Designing a minibinder against an ArsR-type helix-turn-helix protein

The target, an HTH arsR-type domain-containing protein, has this sequence: MTILIENMEVAQIAEVLGDGNSRKILVAVHRKSKTASELASSLGIPIAVCYRRIKLLRNLALIQREEQVLTQNGKRRWAYISNIHRIDMEFREGEMFLSYMLRSGYSTGAEEARL

The starting binder, 94 residues long, has this one: NEIKNYTPEEYKEVLEKIRKKLVPVVKRIFERVKKSGKYDRDKVDIQFHKAMVKLMKEYGLDPADEAEDAFFENDDLLDAEEEIFLKAVAEANQ

Backbone model:
Amino acid sequence: MTILIENMEVAQIAEVLGDGNSRKILVAVHRKSKTASELASSLGIPIAVCYRRIKLLRNLALIQREEQVLTQNGKRRWAYISNIHRIDMEFREGEMFLSYMLRSGYSTGAEEARL
Amino acid sequence: NEIKNYTPEEYKEVLEKIRKKLVPVVKRIFERVKKSGKYDRDKVDIQFHKAMVKLMKEYGLDPADEAEDAFFENDDLLDAEEEIFLKAVAEANQ
């Protein structure tokens, strides 16, 4: 049974997938969790930008906090891992469809033509 | 500036003072966005981060560690900053 999610969340997911930095982060944390500092260094993205994208992706449940790691100064930092199993986008007959399945168990189909 | 040791209560007061001083910074950043006609969220985030680091140093906080603990890893502060930015955008569009 597909659980319907409000069109607002689907629109936000589509917007995020249009953002190059968000896509780079999602790919980078697909198999192994990484801290924001690791993502900034490896992707060449300013750390403030990484944190803003991480916050947005967390709010949409597309990534999640997996573990805390310690810095040399003993501070704790979260490492983030993708929560995406699958995302599909289709454009058919003048309509845009987005469906997604999270590793946490939800999948949804939605029709969306909005920006 | 020297790193200062705050009690937990003093630390909360310092963070709140820094947050309050960041409000006019967000408004100035948005005024530049409105004037240019271009919104680049990455540039906005970088400008905001620089102001936050400067304020942390003024209050004796270590920006390298404190920025991640106090602001970036604190969901309530990130949400509050986003609210301030959204308010500034709404005012500009009146």

The site centers on a helical stretch of the target comprising I47, A48, V49, Y51, R52, R53, I54 and K55. It also takes in helical N21 and A36, loop residues P46 and N73, and strand residues T71, K75, R77 and Y80. Every structure and effect here is a model's prediction, untested by experiment.

Mutations are always in the binder, and each variant is compared with the reference, the best design so far. We begin with the starting binder, which the model cannot place reliably on the target.

The first variant, D42E, lengthens an acidic side chain in helix 2 whose contacts are as yet unknown. It ranks worse. Placement remains uncertain, so there is no structural explanation.

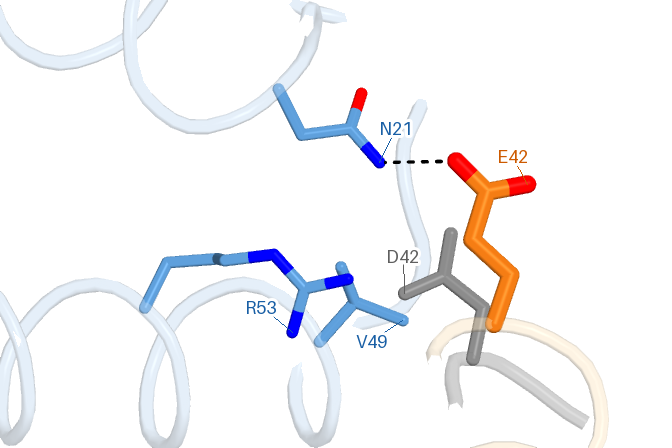
D42E near target N21, V49 and R53, with the old side chain gray, the new one orange and the target's residues blue. The close-ups each come from a single predicted structure, whose polar contacts are dashed; the text follows the consensus of the predictions, so the two can differ.

D42E/E81R adds a charge reversal in helix 3, where contacts are also unknown. The pair is computed to be unfavorable. Again there is no dependable pose to interpret.

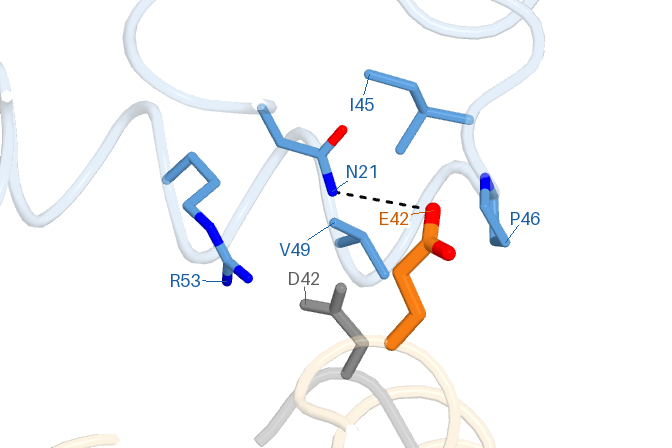
D42E near target N21, I45, P46, V49 and R53.

D45A/E81Y removes an acid from each of helices 2 and 3, neither with a known partner. This is predicted to impair binding. The pose is still unresolved, though losing negative charge may suit such a basic site poorly.

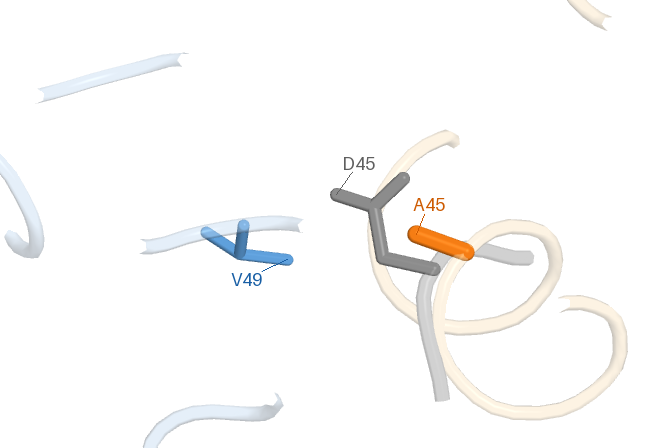
D45A near target V49, with the old binder laid onto the new pose.

F72M replaces an aromatic ring in helix 3, also without known contacts, with a flexible hydrophobic chain. It ranks better and becomes the reference. The binder now has a credible pose, with M72 against target Y51. Methionine may adapt to that surface more easily than a rigid ring.

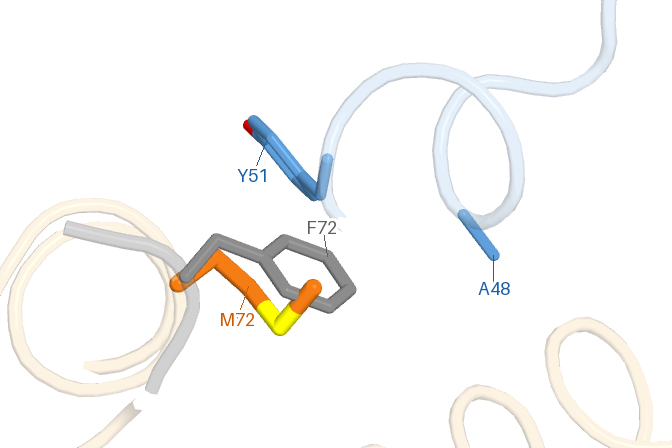
F72M near target A48 and Y51.

R32Q removes a charge from helix 1, at a position with no lasting target contact. The ranking is essentially unchanged, and we keep the reference. Q32 finds no partner either. Binder R41 and H49 pick up contacts with target R52 and I47, respectively, without evident benefit.

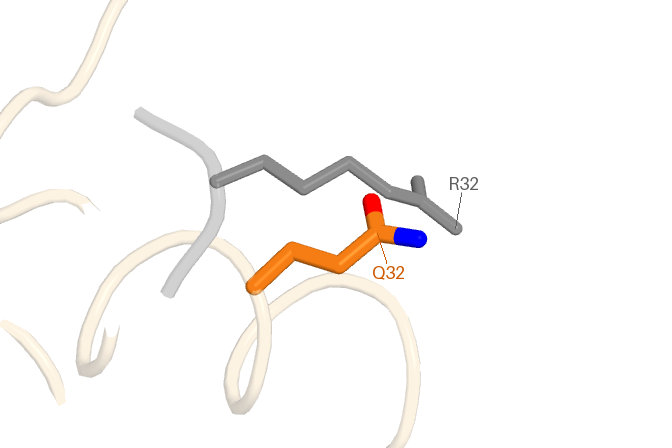
R32Q, with no target residue close enough to be drawn.

I46P/F48R changes two residues in helix 2. Binder I46 rests on target P46 and V49, while F48 has no regular partner. The variant ranks far worse. The model can no longer place it, perhaps because proline disrupts the helix, although the arginine could also contribute.

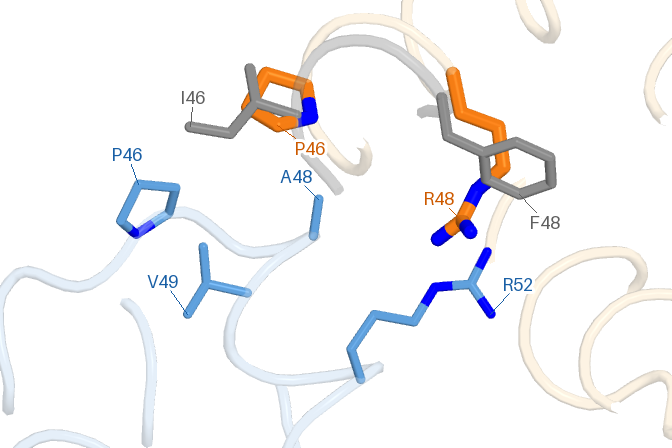
I46P/F48R near target P46, A48, V49 and R52, laid onto the reference pose.

I46F/F48E puts a ring at that same hydrophobic contact and an acid in place of F48. The result is computed to be unfavorable. Placement again becomes uncertain. The patch may prefer isoleucine's shape, or F48 may support the binder's own fold; both variants change both residues, so we cannot tell.

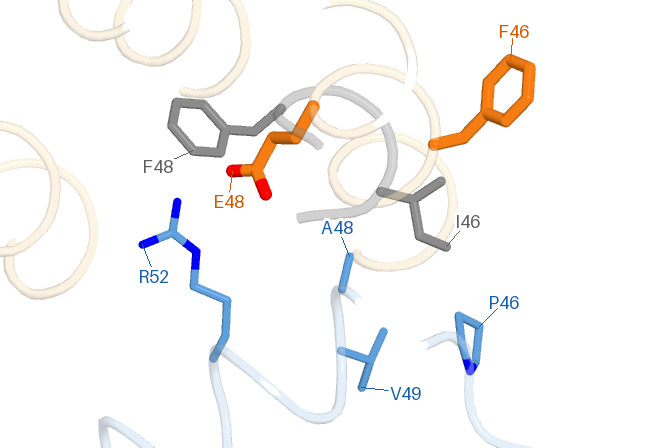
I46F/F48E near target P46, A48, V49 and R52, laid onto the reference pose.

E82D shortens an acid in helix 3 that only grazes target R52. It is predicted to impair binding. The defined pose disappears, which so marginal a contact hardly explains. Aspartate's lower helix propensity is one possibility.

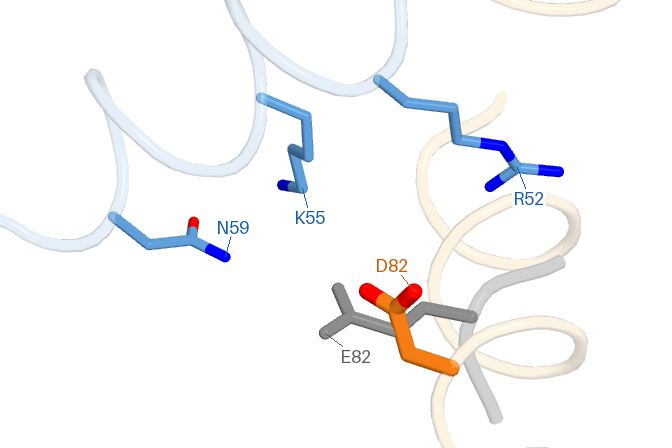
E82D near target R52, K55 and N59, laid onto the reference pose.

I46L/D65E makes two conservative changes. Binder I46 lies on target P46 and V49, and D65, in helix 3, sits against target K75 in a salt bridge. This variant ranks far worse. No reliable pose survives. Since hydrophobicity and charge are preserved, shape or reach probably matters at one or both positions.

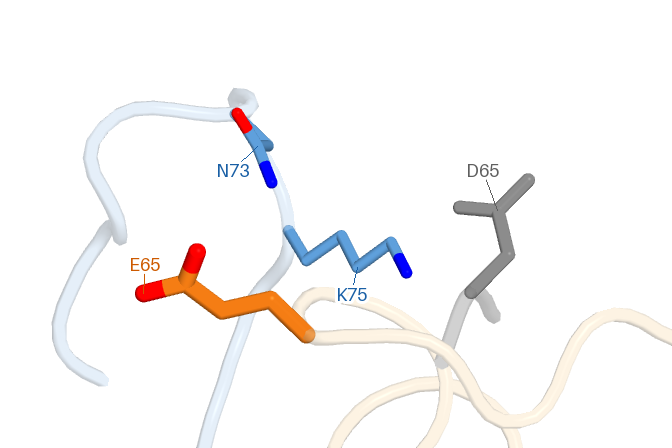
D65E near target N73 and K75, laid onto the reference pose.

E73V/L78W alters helix 3, where E73 hydrogen bonds to target Y80 and L78 leans on target K55. Predicted binding stays about the same, as does the reference. The pose shifts, with the new tryptophan covering target Y51, R52 and K55 and the valine just brushing target W78. Binder D62 and D65 gain hydrogen bonds to target N73, and E68 a backbone hydrogen bond to target Y51, while D69 loses its packing on target R77. Gains and losses may cancel.

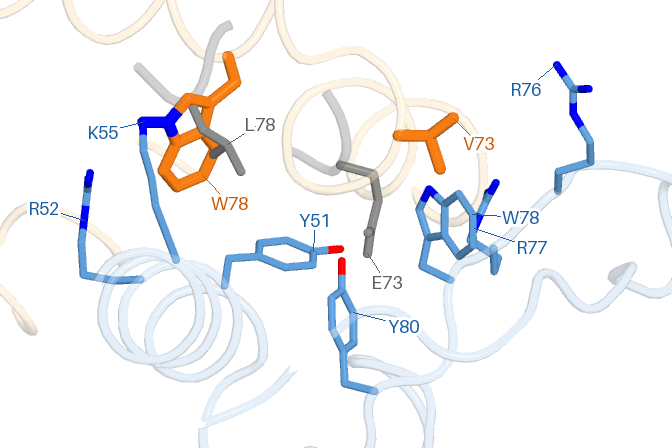
E73V/L78W near target Y51, R52, K55, W78 and Y80.

N5D/D75S changes a loop residue with no persistent contact and a helix 3 aspartate that forms a salt bridge with target R58. It is predicted to improve binding greatly and becomes the reference. D5 stays out of contact, while S75 hydrogen bonds to target K55 in a shifted pose. Binder R41 now meets target R52 and H49 meets target I47, while binder E66, D69 and L78 lose packing on target K75, R77 and K55, respectively. The small serine may let the helices settle better, but its effect is not separated from that of N5D.

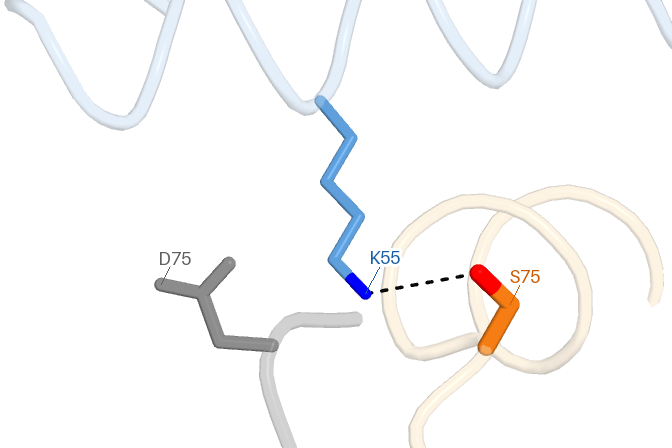
D75S near target K55, with the old binder laid onto the new pose.

E68R reverses a charge in helix 3, where the glutamate lies against target Y51 and pairs with target R77. The mutation is computed to be unfavorable. Arginine still touches Y51, reaches target W78 and hydrogen bonds to target Y80, but the salt bridge is gone. Binder D45 and H49 also lose contact with target A48 and I47. The new contacts apparently cannot make up for losing the acid opposite R77.

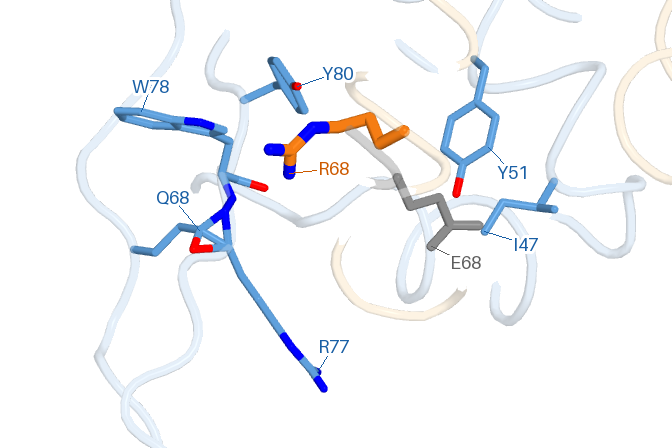
E68R near target I47, Y51, R77, W78 and Y80.

Now consider R41M/E73D. Binder R41, in helix 2, presses against target R52 despite their like charges, and E73 forms salt bridges with target R58 and R65 and a hydrogen bond with target Y80. The pair is predicted to impair binding severely. M41 still contacts R52, but D73 keeps only the bridge to R65. Binder L78 gains packing on target K55, and E81 a bridge to target R52. Aspartate's shorter reach may be costly, yet valine was tolerated here in an earlier background, so R41M may be responsible too.

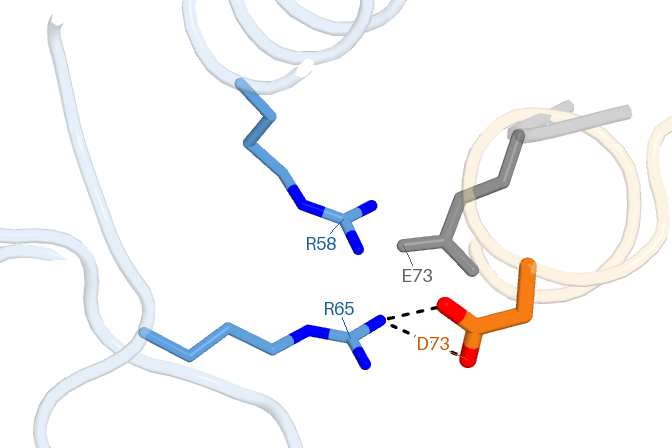
E73D near target R58 and R65, with the old binder laid onto the new pose.

We return to D42E, now in a reference where D42 rests on target V49 and bridges target R52 and R53. It ranks far worse. The binder loses its defined placement. With the charge unchanged, the likely problem is that a longer side chain fits this spot poorly, consistent with the earlier D42E results.

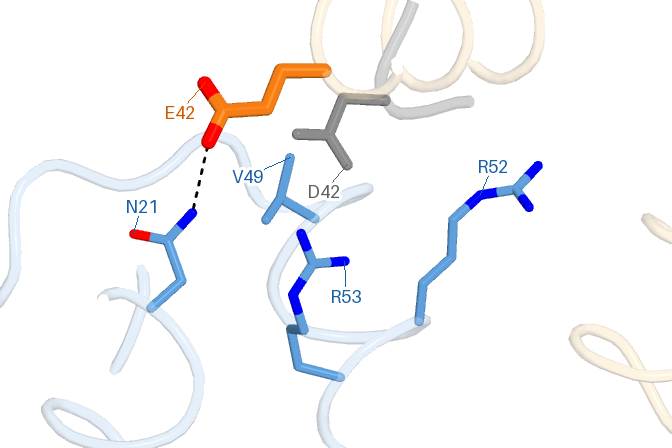
D42E near target N21, V49, R52 and R53.

D65N/S75P changes two helix 3 residues: D65 lightly touches target K75 and R77, and S75 hydrogen bonds to target K55. The combination is computed to be strongly unfavorable. No trustworthy pose emerges. Proline removes the hydroxyl and may kink the helix, while asparagine removes a charge near two basic residues; either could be responsible.

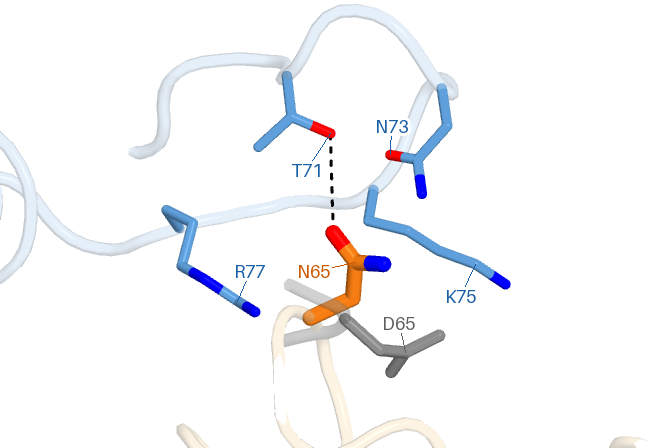
D65N near target T71, N73, K75 and R77.

E66Y/A80E also falls in helix 3, where E66 contacts target R76 and A80 has no consistent partner. This is predicted to improve binding, and it becomes the reference. Y66 only skims target K75, and E80 stays out of contact. A backbone hydrogen bond to target R77 passes from binder A64 to D65, while D45 loses its contact with target A48 and D79 its bridge to target K55. These contacts do not explain the gain, and neither mutation can be credited alone.

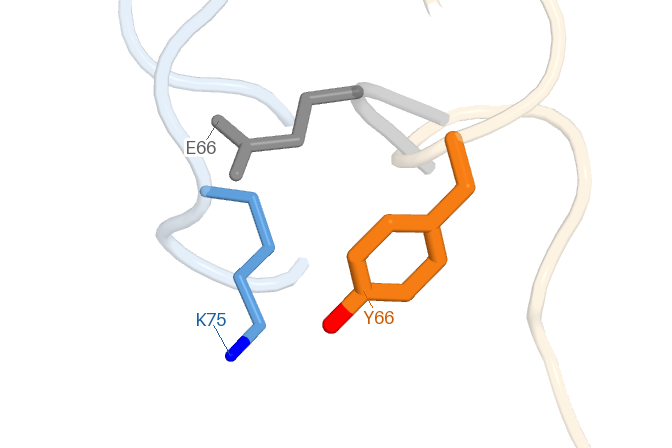
E66Y near target K75, with the old binder laid onto the new pose.

A67I enlarges a helix 3 residue at the edge of target Y51. The effect is computed to be about neutral, so we keep the reference. Isoleucine makes no closer contact than alanine. Nearby, binder D62 and A64 gain contacts with target K75, and A64 with target R77, while hydrogen bonds to target T71 and N73 disappear, suggesting an even trade.

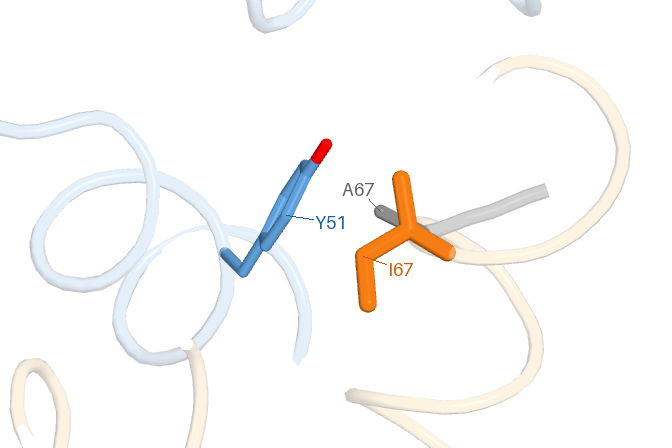
A67I near target Y51.

The best design overall is therefore N5D/E66Y/F72M/D75S/A80E, which ranks far better than the start and has a confidently predicted interface. Its sequence is: NEIKDYTPEEYKEVLEKIRKKLVPVVKRIFERVKKSGKYDRDKVDIQFHKAMVKLMKEYGLDPADYAEDAFMENSDLLDEEEEIFLKAVAEANQ

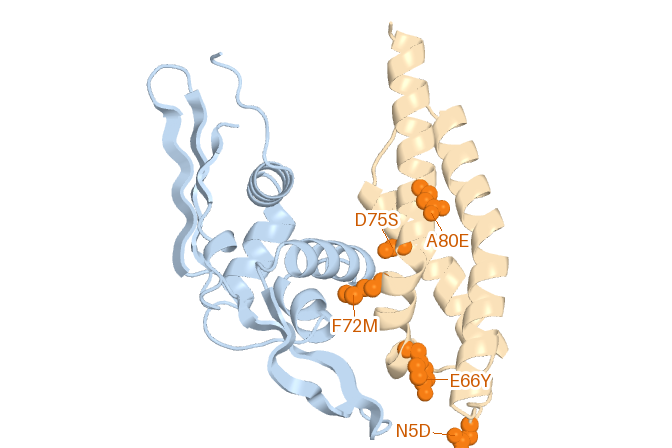
The final complex, with the target pale blue, the binder pale orange and the side chains that differ from the start shown as orange spheres.

So what does this target want? The predictions favor a hydrophobic center flanked by acids. In binder helix 3, F71 covers target A48, Y51 and R52, and a flexible methionine at 72 lies on target Y51, I54 and K55. In helix 2, I46 meets target P46 and V49, and H49 meets target I47, A48 and Y51. Of these positions, only 72 has a variant that isolates its effect.

Around that center, the predictions favor a short acid at binder 42 for target R52 and R53, and glutamate at 68 for target R77 and Y80. Binder D45 and D69 add salt bridges to target R52 and R77, respectively. Binder D62 and D65 hydrogen bond to target N73, with D65 also reaching T71 and R77, and the small, polar S75 engages target K55.

The clearest things to avoid are glutamate at binder 42, arginine at 68 and aspartate at 82. Paired mutations also argue, less directly, against prolines in the interface helices, against replacing I46 or D65, and against combining R41M with E73D. In these predictions, keeping a side chain's charge or hydrophobicity is often not enough, because its length and shape appear to matter as well.